Mutating a minibinder against restriction endonuclease subunit S

The target is bacterial restriction endonuclease subunit S.

Target sequence: MRSEWTKKKLSDIADFNPRETIKKGTIAKKIPMDVLRPFYRDISYYVEECFSGGTKFRNGDTIMARITPCLENGKTAQVSILNDGEVGFGSTEYIVFRAKEGITNKDYLYYLVCSPEVRELAIKSMVGSSGRQRVQTDVVKNLEIDVPPLVDQEKIGSFLKSFDDKIALNDRINKNLAA

Starting binder: MSKDKDKDVTMEPEMYQDDDGKTKVVVTLKYGDKSYEREVDIDDLEESFKLKFEIIKKYFSMEQ

The predicted pose of the binder on its target:
Amino acid sequence: MRSEWTKKKLSDIADFNPRETIKKGTIAKKIPMDVLRPFYRDISYYVEECFSGGTKFRNGDTIMARITPCLENGKTAQVSILNDGEVGFGSTEYIVFRAKEGITNKDYLYYLVCSPEVRELAIKSMVGSSGRQRVQTDVVKNLEIDVPPLVDQEKIGSFLKSFDDKIALNDRINKNLAA
Amino acid sequence: MSKDKDKDVTMEPEMYQDDDGKTKVVVTLKYGDKSYEREVDIDDLEESFKLKFEIIKKYFSMEQ
């Protein structure tokens, strides 16, 4: 571990389920749980429907399924499919992570949330009846992690993003062939 | 200077097709004289997911 890294709670570097507003009756973009692909960063499509509740998010936010088996199947994505400044919504079973400006790089945060350290803790925290177990959000909030300086976050995030950009390109090629 | 270990870590994913026509992503991690290379079938999303974290773990071990 590098000496410039500091130990912080995950809630010190990310906003969990940040407050957003969509007026009821507004047609907004919805990302249902079944849209999220296992182990895939990107969100392929949305549906439009009147807002009636659910979690809300913006481009750049990480959304993680909190419920079994969706979390275990790798349903964690970074939102990029909205218009600029737009608020979307989705399942009540998402935890939304937003990078705190000036502290946390949003791309790095996506990979941190996906990392074994965070993901395995979230899975182990689950409580509830069989088939309906859910992440204890406060356990994830209070996880202590070693956090690099923002410059290093940007470097790490950029490296991993370039990998996922290749995957996304390949996916677009495959969809064009199938269409 | 300590950053004169002087070698920026380089990591660049590249795509190529193997002899069976499968598209692979190859990641080469270099730090000084050390080199680490891994590849994965780009269509295997779960293995690609795991590989990203193996690469980061290796990156930090190479700085030792």

All structures and outcomes here are computed predictions, not laboratory measurements.

Problem: In the starting binder, our template, loop residue I42 packs against the target's K166, I167 and N170, and helix residue F49 against its F39, C114 and R119. What do I42S and F49Y do?

Solution: They are predicted to be neutral, so the template stays. S42 hydrogen-bonds to target N170 and Y49 to the backbone of target C114, perhaps offsetting reduced packing and binder D43's lost bond to N170.

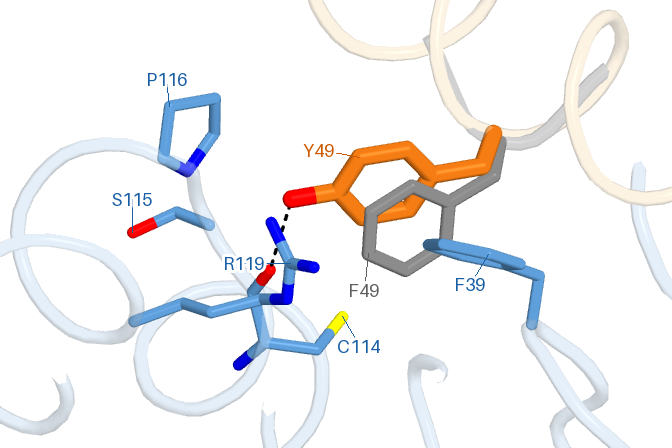
F49Y near target F39, C114, P116 and R119, with the old side chain gray, the new orange and target residues blue. In every panel, a dashed line is a polar contact in that particular model; the text follows the consensus of the predictions, so the two can differ.

Problem: Binder strand residue T10 makes no lasting contact, while F49 rests on target F39, C114 and R119. What about T10I with F49Q?

Solution: Predicted binding hardly changes. I10 also stays off the target and Q49 keeps only F39, suggesting that the ring at 49 is dispensable.

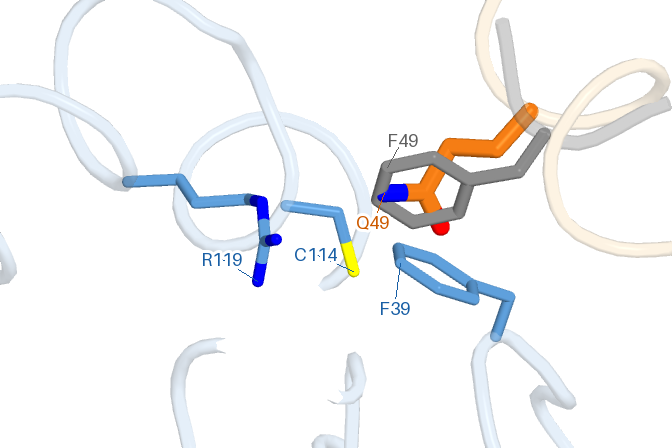
F49Q with target F39, C114 and R119.

Problem: On the binder's helix, E46 lies against target F39 and E63 forms a salt bridge with target R2. How do E46N and E63G fare?

Solution: The modelled interface deteriorates. N46 still meets F39, but G63 merely grazes target M1. Each mutation removes a negative charge, and either could be responsible.

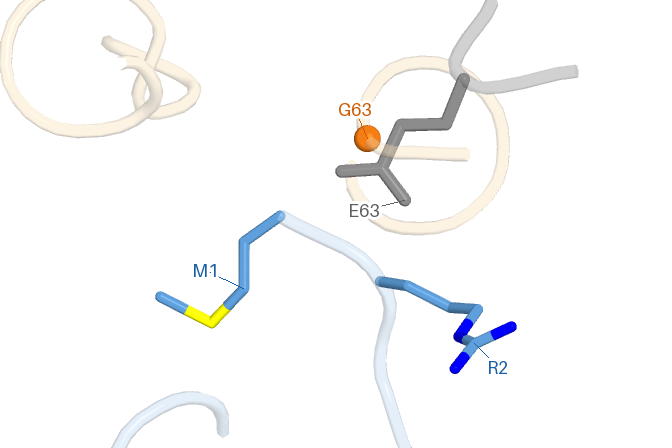
E63G with target M1 and R2.

Problem: Binder strand residue M11 packs on target F159, and helix residue Y59 brushes target R2. What follows from M11G and Y59Q?

Solution: The pair is predicted to be harmless but brings no gain. Both new residues scarcely reach F159, so methionine's packing seems inessential in this template.

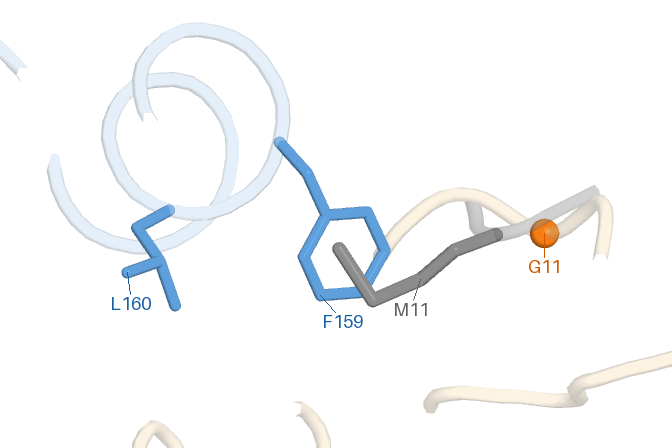
M11G with target F159 and L160.

Problem: The binder's helix sets F53 on target C114, S115 and P116, and I56 on target L160. What happens with F53L and I56V?

Solution: This mutant is predicted to bind worse. Both residues keep their partners, though binder F49 leaves target R119. The smaller side chains may fill these nonpolar sites less snugly.

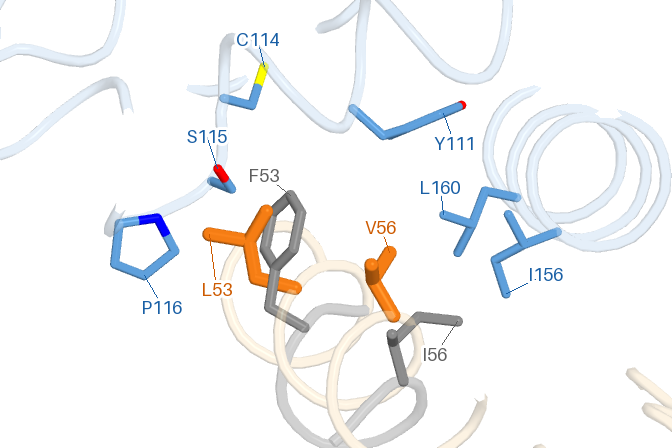
F53L and I56V with target C114, S115, P116 and L160.

Problem: Binder strand residue M15 leans on target K166, and E46 on target F39. What is the effect of M15N and E46D?

Solution: Together they are predicted to be deleterious. The shorter side chains hardly reach their partners, and binder P13 loses target S162 and F163. Lost reach is a plausible cause.

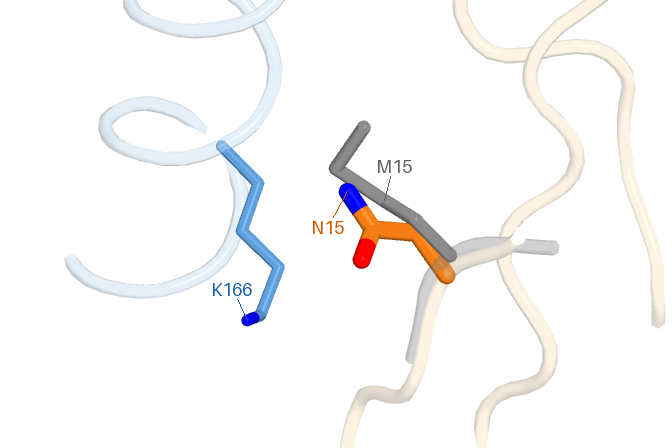
M15N with target K166.

Problem: Binder strand residue V40 skims target F163, while I42 contacts target K166, I167 and N170. What do V40F and I42L bring?

Solution: Binding is predicted to stay about level. Both new residues pack on F163, but binder P13 loses target S162 and K166, and binder D43 its bond to N170. The gains and losses may cancel.

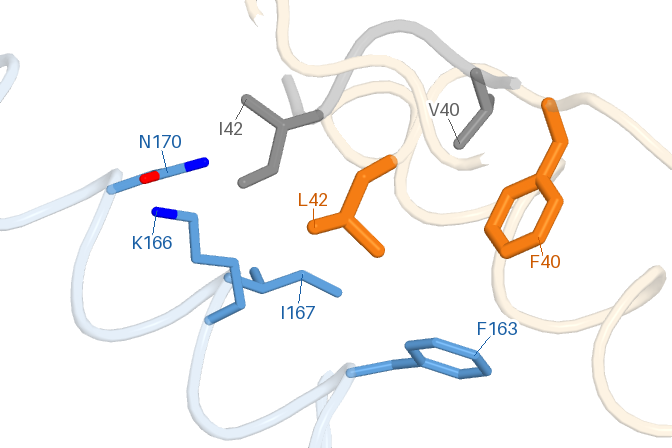
V40F and I42L with target F163, K166, I167 and N170.

Problem: Binder I42 sits on target K166, I167 and N170, and I56 covers target L160. How does I42T with I56R compare?

Solution: The mutant is predicted to be neutral, although it docks differently. T42 has no stable contact, and R56 approaches the like charge of target K166. These contacts do not explain the outcome.

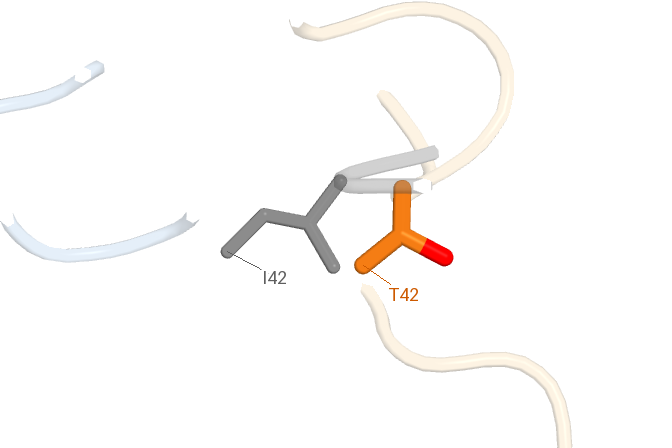
I42T, with the old binder overlaid on the new pose and no target residue near enough to draw.

Problem: Binder strand residue P13 touches target S162, F163 and K166. Helix residue K52 packs on target L160 and F163 and forms a salt bridge with D164. What comes of P13V and K52A?

Solution: They are predicted to be harmful. The binder shifts, putting V13 on L160 and A52 on F163. Losing a lysine that supplies both nonpolar packing and a charge pair may matter, though valine could contribute.

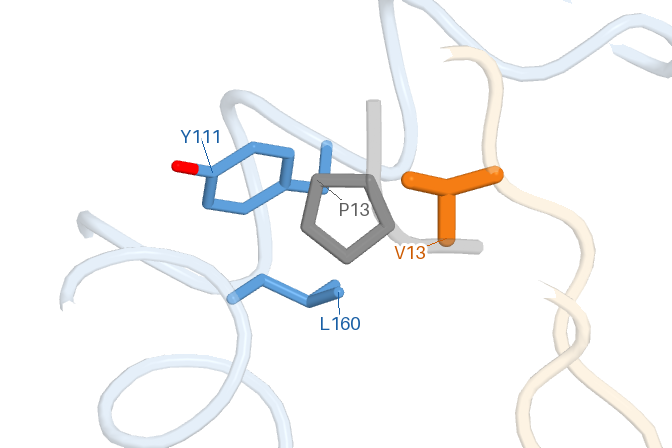
P13V near target Y111 and L160, with the old binder overlaid on the new pose.

Problem: In the binder's helix, E46 meets target F39 and I55 meets target F163. What about E46D with I55L?

Solution: Predicted binding is worse. L55 adds target F159, but D46 again falls almost clear of F39. E46D recurs in poorer mutants, casting suspicion on the short aspartate, although it is never tested alone.

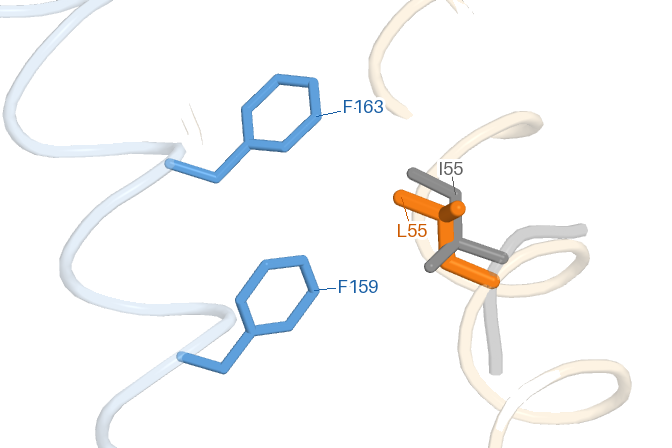
I55L with target F159 and F163.

Problem: Binder helix residue L45 packs on target Y40, and F49 on target F39, C114 and R119. What do L45P and F49Q do?

Solution: The modelled interface deteriorates. P45 only grazes target P38 and F39, and Q49 keeps just F39. Since F49Q was tolerated earlier, proline is the likelier cause, removing leucine's packing and possibly disturbing the helix.

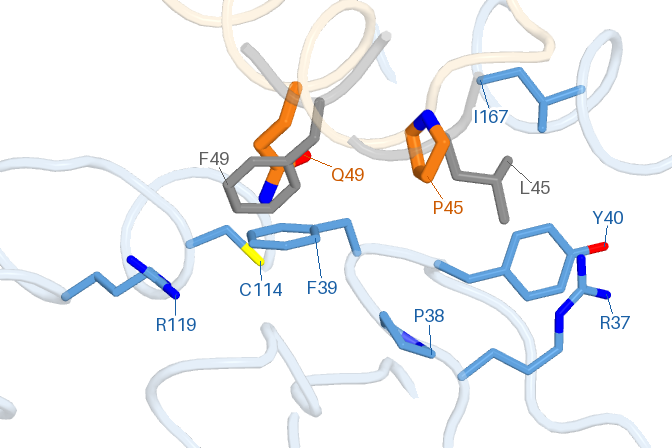
L45P and F49Q with target P38, F39, Y40, C114 and R119.

Problem: Binder P13 lies against target S162, F163 and K166, and F49 against target F39, C114 and R119. How do P13S and F49Q fare?

Solution: This mutant is predicted to bind far better and becomes the template. S13 packs on target F159 and hydrogen-bonds to K166, while Q49 retains F39. Binder V9 gains a backbone hydrogen bond to target K155, M11 packs on that lysine, and K52 reaches target Y111. F49Q brought no gain earlier, which points to serine, alone or with glutamine. Replacing proline with a small polar residue may let the strand settle against the target's helix.

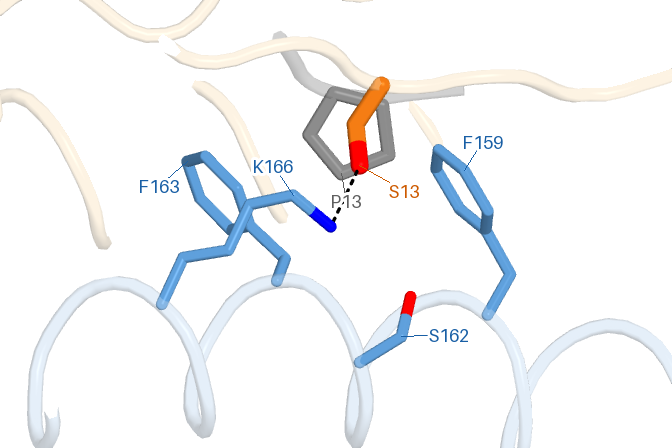
P13S with target F159, S162, F163 and K166.

Problem: On the new template's strands, M15 contacts target K166 and V25 contacts target F163. What follows from M15Y and V25L?

Solution: The modelled interface improves, and both mutations are carried forward. The larger residues keep the same partners, perhaps covering them more fully. Binder Y59 gains target W5 and binder E63 bonds to target S3. S13 loses its bond to K166, so that bond appears unnecessary.

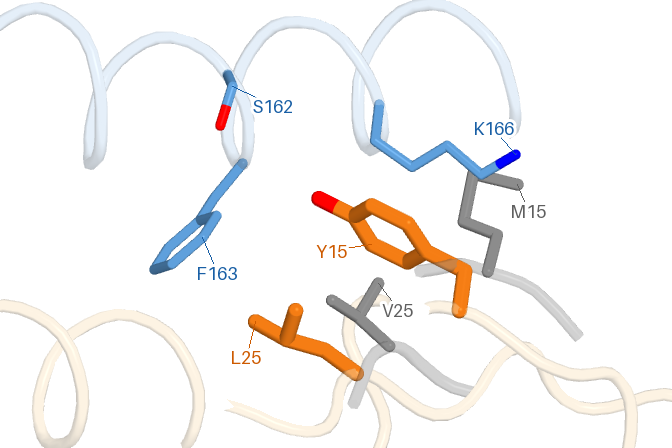
M15Y and V25L with target S162, F163 and K166.

Problem: Binder loop residue D6 shares a backbone hydrogen bond with target M1, and helix residue F60 packs on target W5. What about D6N and F60Y?

Solution: They are predicted to be neutral, and the template stands. N6 has no lasting contact, while Y60 stays on W5, where either aromatic ring seems to serve.

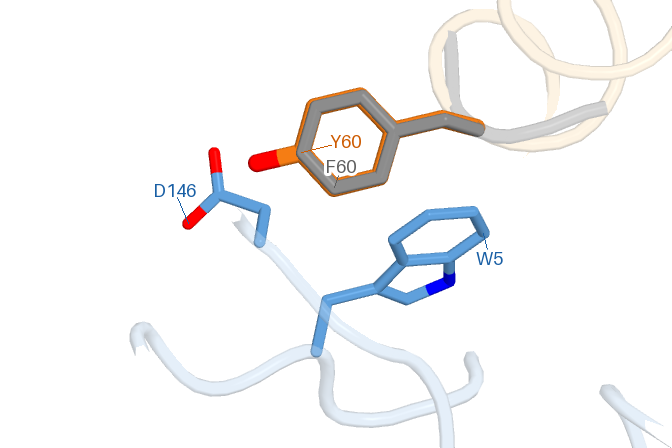
F60Y with target W5 and D146.

Problem: Binder L25 rests on target F163. E63 hydrogen-bonds to target S3 and W5, near the like charge of D152. What do L25V and E63S do?

Solution: Little changes in predicted binding. V25 and S63 make only glancing contact, while binder L51 picks up F163. Tolerance of valine hints that Y15 mattered more in the preceding gain.

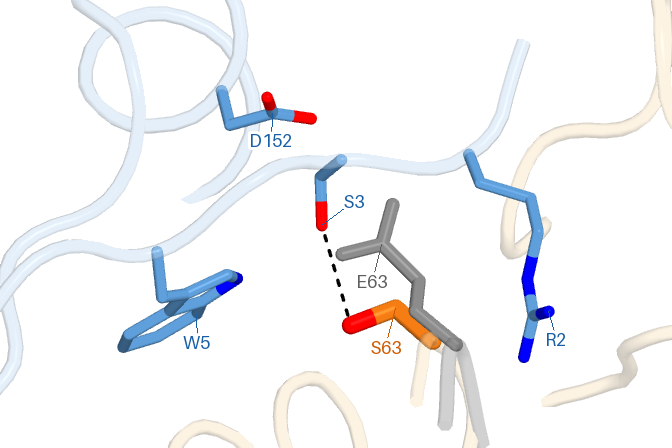
E63S with target R2, S3, W5 and D152.

Problem: Binder loop residue K7 brushes target M1, and E63 bonds to target S3 and W5. How does K7Y with E63S compare?

Solution: It is predicted to be harmless, without improving on the template. Y7 makes no steady contact and S63 just skims W5. Losing glutamate's hydrogen bonds may be balanced by relief of repulsion from target D152.

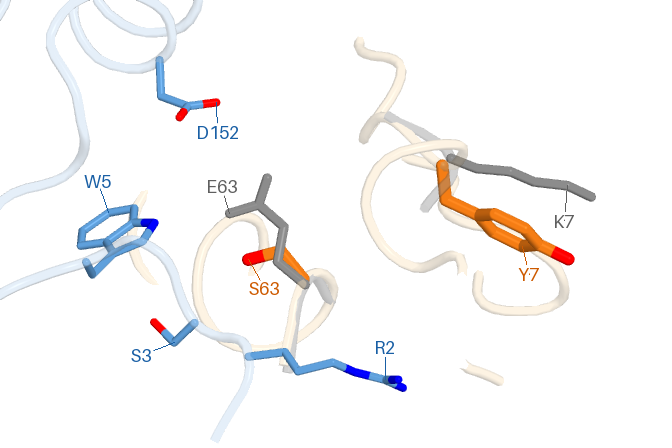
K7Y and E63S with target R2, S3, W5 and D152.

The best design carries P13S, M15Y, V25L and F49Q and is predicted to bind far better than the start.

Final binder: MSKDKDKDVTMESEYYQDDDGKTKLVVTLKYGDKSYEREVDIDDLEESQKLKFEIIKKYFSMEQ

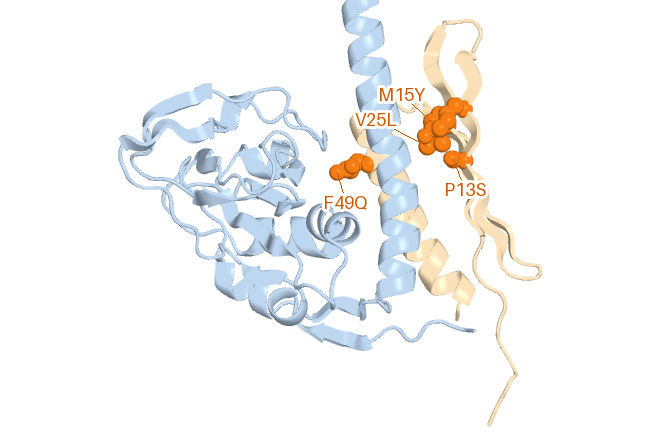
The final complex, with the target pale blue, the binder pale orange and mutated side chains as orange spheres.

The predictions favor nonpolar cover for the target's F159, L160 and F163, supplied by binder M11, L25, V27, I55 and I56, with K52 also pairing with target D164. They favor serine over proline at binder position 13, at least alongside Q49, and a long or aromatic residue at 15 against target K166. Binder L45 and E46 suit target F39 and Y40, F53 suits target C114 to P116, and an aromatic residue at 60 suits target W5. Binder positions 42 and 49 appear tolerant, as does serine at 63 in the final design.

Though the evidence comes from paired mutations, the predictions argue against proline at binder position 45, shortening E46, removing K52's side chain, and shrinking F53 and I56 together.